The target was a DUF547 domain-containing protein from a Myxococcales bacterium.

Target sequence: MDGKAFDHSLLTEVYRQVVDDKGTVDYAALKNKPDTLNRYLGHIAAVSPKNAPHRFRRMDDRLAYYLNAYNAFVLASVRDQCPIENVDEEYIGGGFFWRISFLMGGQPITLTGLQSERIRPVMQRNPSVHFALVGGAKGHAGLPKQAYQGARLKEQLAALEKRIVANPRFVEKRDRVLILSQIFQWYRSDFVDPKQWVGRLLPDTIEGVDLVSYSPFDWSLNGRCP

Starting binder sequence: MRVYREEDDDPSLNFIRDALNFLADLLDSLEESGEMASEEFFETMFRHLKEAIEEYDDSEETEEVREKYDERYSRFKRLKKRFNRR

The predicted pose of the binder on its target:
Amino acid sequence: MDGKAFDHSLLTEVYRQVVDDKGTVDYAALKNKPDTLNRYLGHIAAVSPKNAPHRFRRMDDRLAYYLNAYNAFVLASVRDQCPIENVDEEYIGGGFFWRISFLMGGQPITLTGLQSERIRPVMQRNPSVHFALVGGAKGHAGLPKQAYQGARLKEQLAALEKRIVANPRFVEKRDRVLILSQIFQWYRSDFVDPKQWVGRLLPDTIEGVDLVSYSPFDWSLNGRCP
Amino acid sequence: MRVYREEDDDPSLNFIRDALNFLADLLDSLEESGEMASEEFFETMFRHLKEAIEEYDDSEETEEVREKYDERYSRFKRLKKRFNRR
């Protein structure tokens, strides 16, 4: 056993309470009963892979923590800024992803900082990680039913990949064109070849495809404010 | 209980450095893709980052950050021009 693993069960409890089967988030419920999410954020604020490395010995332990922290920070940020209809930089006054700081292991970090400085070094060239980061927009993937866990992370990310390619919002073939979410374009260097990435999961879908195009990202809020 | 805080009056420029590093990663992907994407997002981010840098007094740290900003912004403008030409 790798010692005492960081406990993510509070975040799973939050997901169960506020995320429906379609991935829609009830931010009013989060605002009405904030304690479970706030307690989880308190755990994130106190303990991180940087200040307690013995609790995150595997790369997957660190990656699971960072993915969960990102998603929890977004939930808290949207909850506290409600009512809002959009997480676009222009709509929210700028800085939703790059200026608002959260406490992680006693250190401040923004969402972009978490992504570039903590997640990227440990994502192990697995681009499905980009779909695991749910930034509050309908264009993002749905939150998982259970928080990510280091011991199950590969399985959880594989399940996410299957949901992504099955959802026409992310992957759709029209005639000889493969239409992909803009997420594939934003992180093209990590996907290397988005068409082939899709083909690994859906080989029939990429047969006869002459062109890959990217659909505009939907920045509207992935849920309801009070 | 500890939650997030806004960066008001924080003397550190780390949030700007992190955002510029994030943009550099996105610019790598944009260049590799060979076509312009999310032009409005980039323009908005660069505008806000410039404004954020200007909120700080001149120092070695602000000069470092300003240089990184200029490099990223110039790169974005060159890529935008290249892709709009076809």

All structures and binding effects described here were predicted by computation, not measured.

## Design 1

After E7L+F15Q+T44S+H48G, the binder was predicted to bind much more tightly, and this design became the running best. Loop residue 7, previously without a steady contact, packed as leucine against target Y91. In helix 1, Q15 lay against target T110, whereas F15 had covered W98 and R99. In helix 2, S44 lost the threonine's hydrogen bond to target E90, and G48 only grazed target W98 and R99.

Binder P11 and F41 gained contacts with target W98 and G94, respectively, while binder E55 lost its salt bridge to R99. Removing two bulky rings may have let the binder settle differently around W98, but no mutation was tested alone.

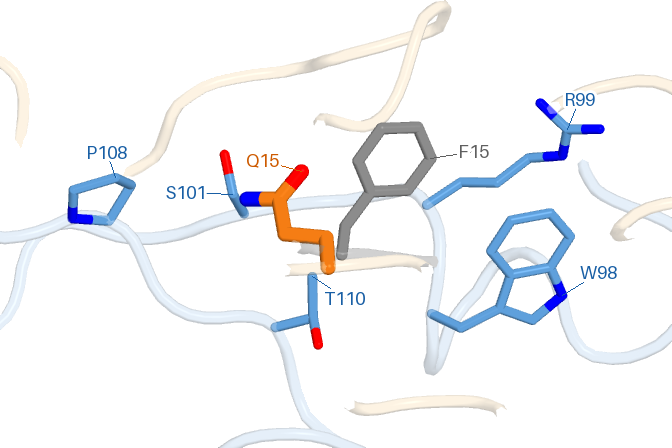
F15Q near target W98, R99 and T110, with the old side chain in gray, the new one in orange and target residues in blue. The close-ups each come from a single predicted structure, whose polar contacts are dashed; some don't hold up in repeat predictions, and the text doesn't count them.

## Design 2

The predicted outcome of R5K+E6L+D28E+E35Q was a severely destabilized complex, with no reliable binding pose. Binder E6 had formed a backbone hydrogen bond with target S101, and R5, in the binder's strand, had brushed I100, S101 and F102. Binder D28 had lightly touched target S189, and E35 had grazed Q185 and Y214. These modest contacts did not explain so large a loss.

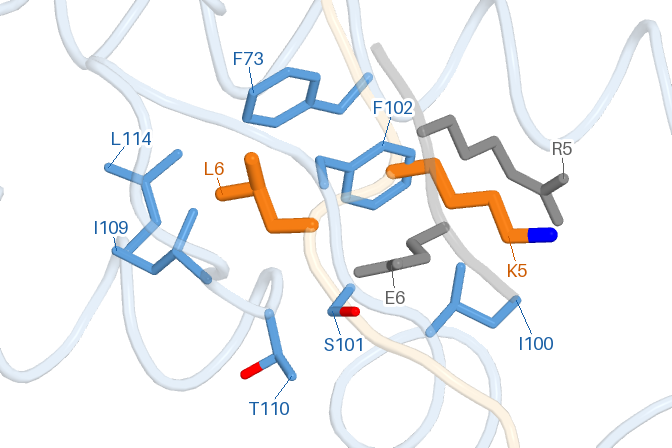
R5K and E6L overlaid on the earlier pose, near target I100, S101 and F102.

## Design 3

In terms of predicted binding, F22M+S38A+M45V was a large step backward from the running best and left the pose uncertain. Binder F22 had rested on target T112 and Q115, S38 had hydrogen-bonded to target W186, and M45 had packed against target W98. Losing a ring, a hydroxyl and a long nonpolar side chain together plausibly weakened all three sites.

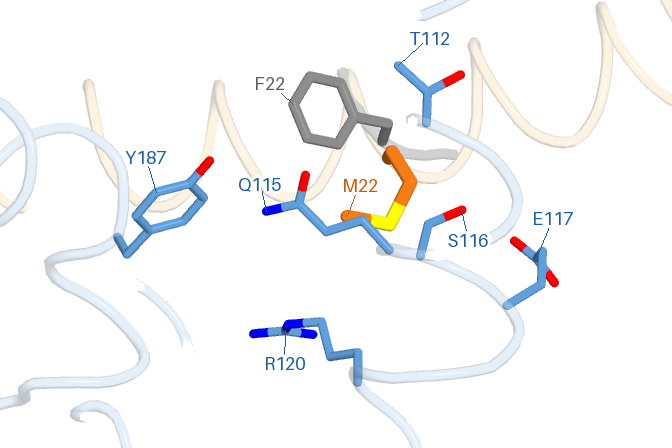
F22M overlaid on the earlier pose, near target T112, Q115 and Y187.

## Design 4

For E6M+L26I+G48Y+L49F, the model expected binding to fall sharply, and the binder adopted a different pose. Residue 26 left target W186 and Y187 for A45, and residue 6 exchanged its backbone bond to target S101 for contact with L103. Binder G48 and L49 had faced target W98, but their aromatic replacements made no steady contact. Two added rings may have been too bulky for that site.

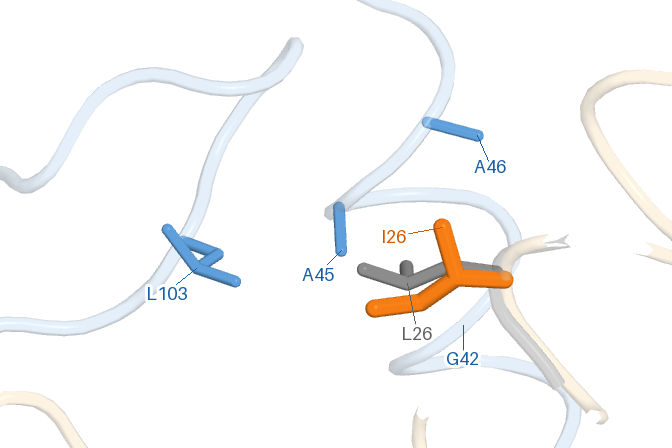
L26I near target G42, A45 and A46, with the old binder overlaid on the new pose.

## Design 5

Once E32L was introduced, the modelled interaction with the target strengthened, making this the running best. In helix 1, E32 had packed against target R188 and S189 without forming a salt bridge, and L32 kept only the R188 contact. Leucine may suit the hydrocarbon portion of the arginine side chain better, and it avoids the cost of partly burying a charge.

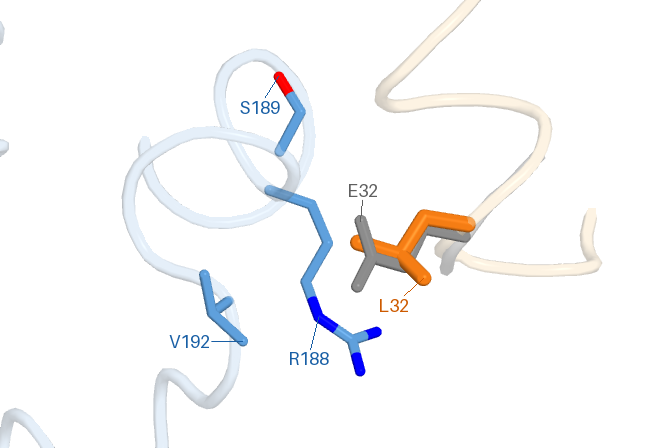
E32L near target R188, S189 and V192.

## Design 6

The Y4W+I16L+A37I+F41E variant was predicted to be a much weaker binder than the running best and had no dependable pose. Binder Y4 had hydrogen-bonded to target D80 and lain against F102. Binder I16 had skimmed target W98, A37 had contacted Q185, and F41 had covered G94. Losing the tyrosine hydroxyl or placing a charge against the glycine backbone could each have contributed.

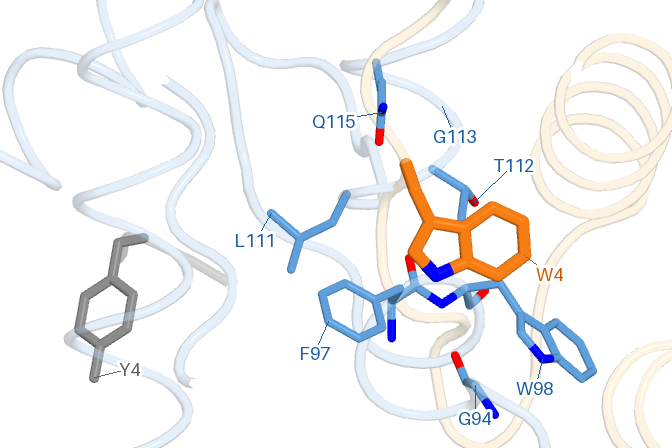
Y4W overlaid on the earlier pose, with target F97, W98 and T112 drawn.

## Design 7

After E35Q, the binder was expected to bind far more loosely, and no pose could be assigned with confidence. Loop residue E35 had made only glancing contact with target Q185 and Y214, which did not account for the result. Glutamine has nearly the same shape, so the charge may have mattered. This mutation might also have been enough to cause the loss in design 2.

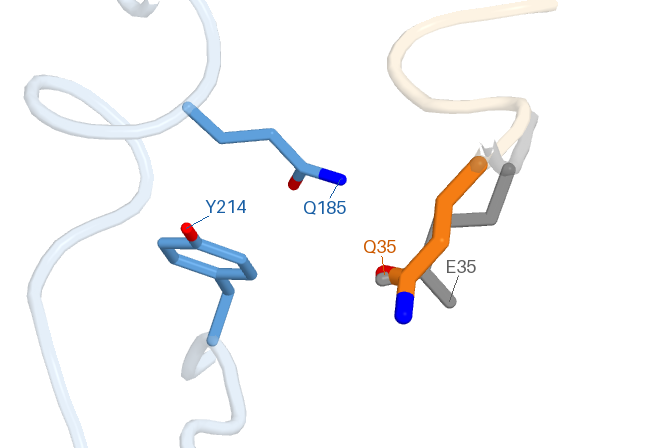
E35Q overlaid on the earlier pose, near target Q185 and Y214.

## Design 8

The computed outcome of N21D was a strongly destabilized complex without a well-defined pose. In helix 1, N21 had hydrogen-bonded to target E117. Aspartate lacks the amide group that donates this bond, and it probably repelled the glutamate, which already lay close to binder D18.

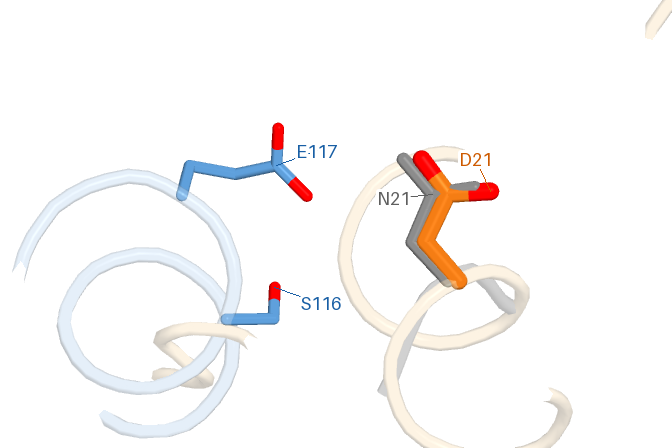
N21D overlaid on the earlier pose, near target S116 and E117.

## Design 9

In terms of predicted binding, R2Q+P11D+F22Y was a step backward from the running best. Binder Y22 retained the packing against target T112 and Q115 and added a hydrogen bond to Y187. However, D11 only grazed target P108, whereas proline had packed against W98. Binder Q2 lost the arginine's light contact with target D80, and Y4 lost its hydrogen bond to the same residue. These losses may have outweighed the new bond.

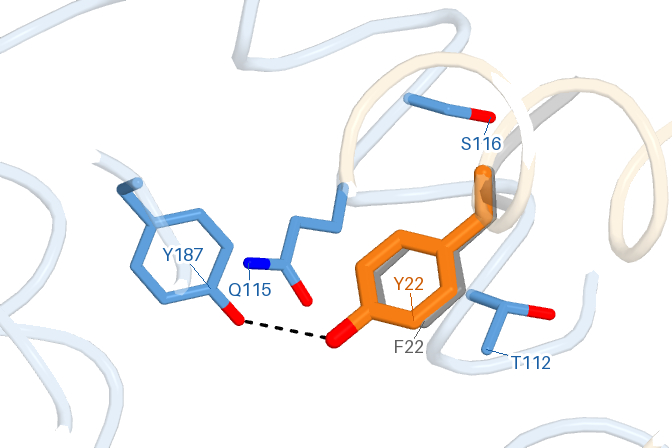
F22Y near target T112, Q115 and Y187.

## Design 10

For D18S+F22D+F41L, the model expected a steep fall in binding and found no reliable pose. Binder D18 had contacted target G113 and E117, so serine should have relieved a like-charge pairing. Any benefit was probably overwhelmed by the removal of two rings, F22 from target T112 and Q115 and F41 from target G94.

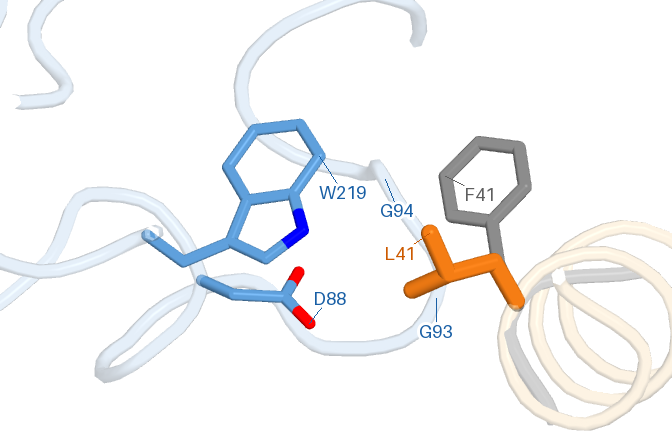
F41L overlaid on the earlier pose, near target G93 and G94.

## Design 11

Once R2Y+E6S+F22W was introduced, the predicted interaction strengthened, and this design became the running best. Where R2 had only grazed target D80, Y2 packed against target N38 and L41 and hydrogen-bonded to R79. Binder W22 kept the contacts with target T112 and Q115, reached S116 and added a hydrogen bond to Q115. Residue 6, which by then had no steady contact, brushed target R99 and I100 as serine.

Binder Y4 and R5 gained contacts with target S101, and L7 with E90, while L26 left target W186 and S44 lost a hydrogen bond to the G93 backbone. Both new rings combined packing with hydrogen bonding, a plausible source of the gain, although neither was tested alone.

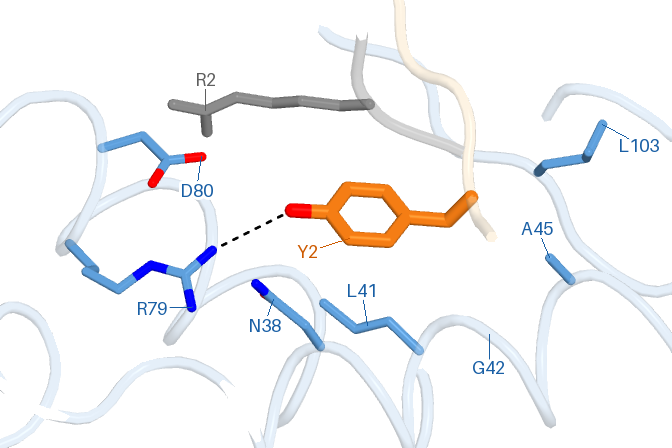
R2Y near target N38, L41 and R79, with the old binder overlaid on the new pose.

## Design 12

The R5N variant was predicted to be a weaker binder than the running best. Residue 5 kept its backbone-to-backbone hydrogen bond with target S101 but lost a second bond to that serine. Binder L7 lost its packing on target G95 and its backbone bond to R99, and Q15 lost a bond to the W98 backbone, although L26 regained W186. Asparagine, which favors strands less than arginine does, may have unsettled this segment.

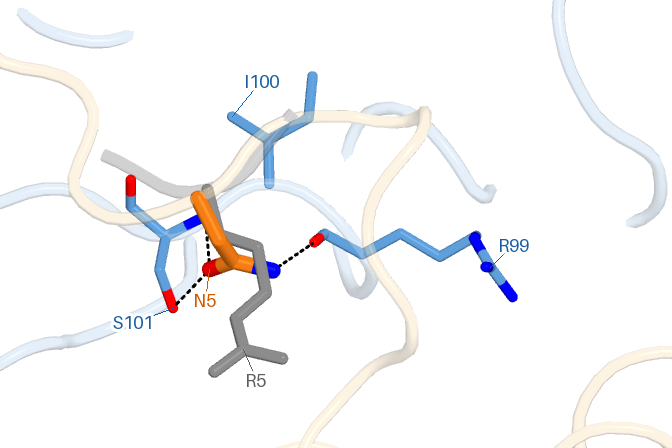
R5N near target R99, I100 and S101.

## Design 13

After S6W+A19I+D25F+M36H, the binder was expected to bind much more loosely, and its pose was unresolved. Binder D25 had formed a salt bridge with target R120, which phenylalanine cannot make, and isoleucine may have crowded the site where A19 met target W98. Binder S6 had only skimmed target R99 and I100, as had M36 with Q185. The individual effects could not be separated.

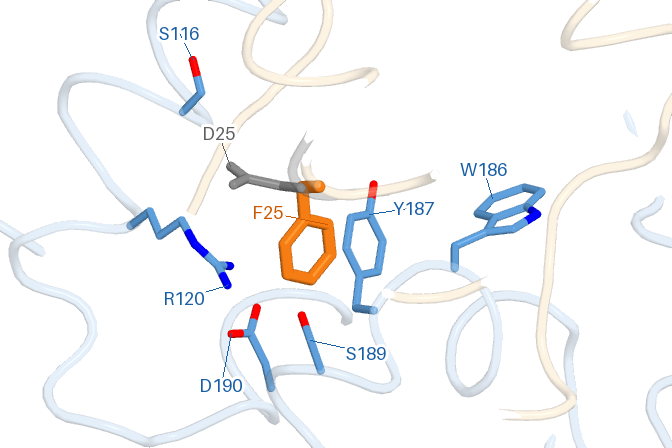
D25F overlaid on the earlier pose, near target R120, W186 and Y187.

## Design 14

The predicted outcome of Y4V was a less stable complex. In the binder's strand, V4 touched target S101, F102 and L103, whereas tyrosine had packed only against S101, and binder D18 gained a backbone bond to target S116. However, R5 lost a hydrogen bond to target S101, P11 left R99, and Q15 lost its bond to the W98 backbone. The smaller side chain may have shifted the strand at the expense of these contacts.

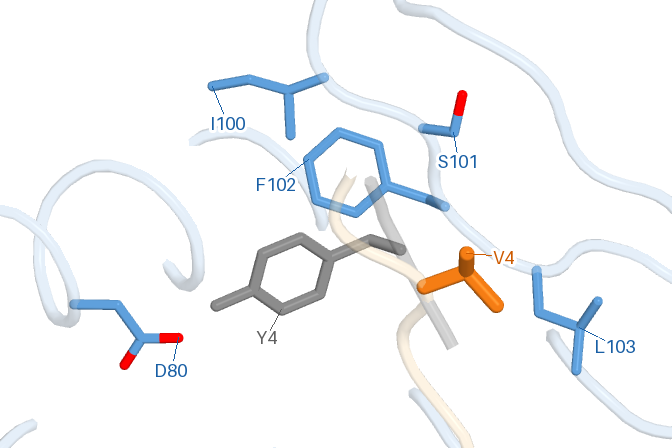
Y4V near target S101, F102 and L103.

## Design 15

In terms of modelled binding, Y4M+L26V+M45F+L49F was a major step backward from the running best, and the pose changed. Binder residues 4 and 26 lost their contacts with target S101 and Y187, respectively. Binder M45 and L49 had both packed against target W98, but the two phenylalanines lay instead on the target helix carrying G42 and A45. As in design 4, added rings in helix 2 may have fitted poorly around W98.

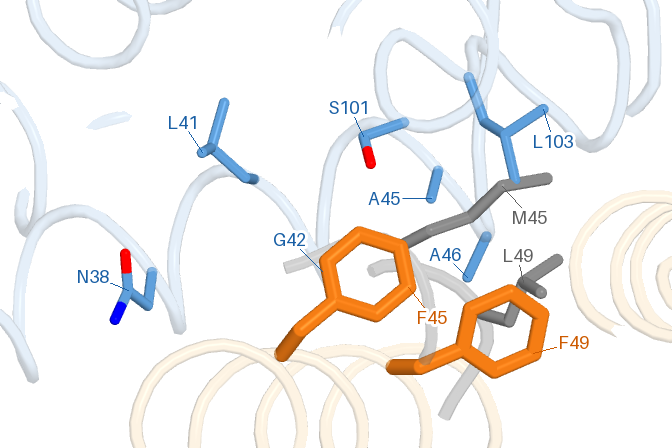
M45F and L49F near target G42, A45 and A46, with the old binder overlaid on the new pose.

## Final design and target preferences

Design 11 was the best overall, carrying R2Y+E6S+E7L+F15Q+F22W+E32L+T44S+H48G. It had a confidently modelled interface and was predicted to bind much better than the starting binder.

Final binder sequence: MYVYRSLDDDPSLNQIRDALNWLADLLDSLELSGEMASEEFFESMFRGLKEAIEEYDDSEETEEVREKYDERYSRFKRLKKRFNRR

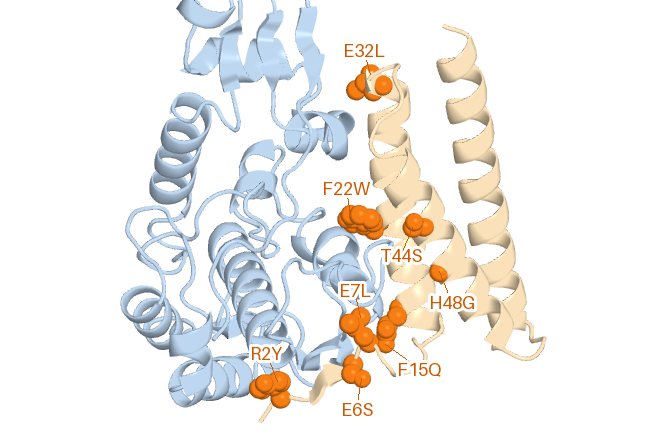
The final complex, with the target in pale blue, the binder in pale orange and side chains that differ from the start as orange spheres.

The predictions favored surrounding target W98 with small or medium nonpolar side chains, supplied by binder P11, A19, M45, L49 and A52. Next to this cluster, they favored an N-terminal segment with Y4 and R5 against target S101, backbone bonds to R99 and S101, and Y2 reaching R79. The best design also placed Q15 against the target's W98 and R99 backbone and F41 over its G93 and G94.

Along helix 1, the predictions favored a neutral hydrogen-bond donor at 21 for target E117, a large aromatic at 22 for T112, Q115 and S116, an acid at 25 for R120, and leucines at 26 and 32 for Y187 and R188. Binder S29, S33 and S38 added hydrogen bonds to the target stretch from Q185 to S189.

Single mutations argued against aspartate at binder position 21, glutamine at 35, asparagine at 5 and valine at 4. Combined mutations suggested, less firmly, avoiding aromatic rings at 45, 48 and 49 and keeping those at 22 and 41.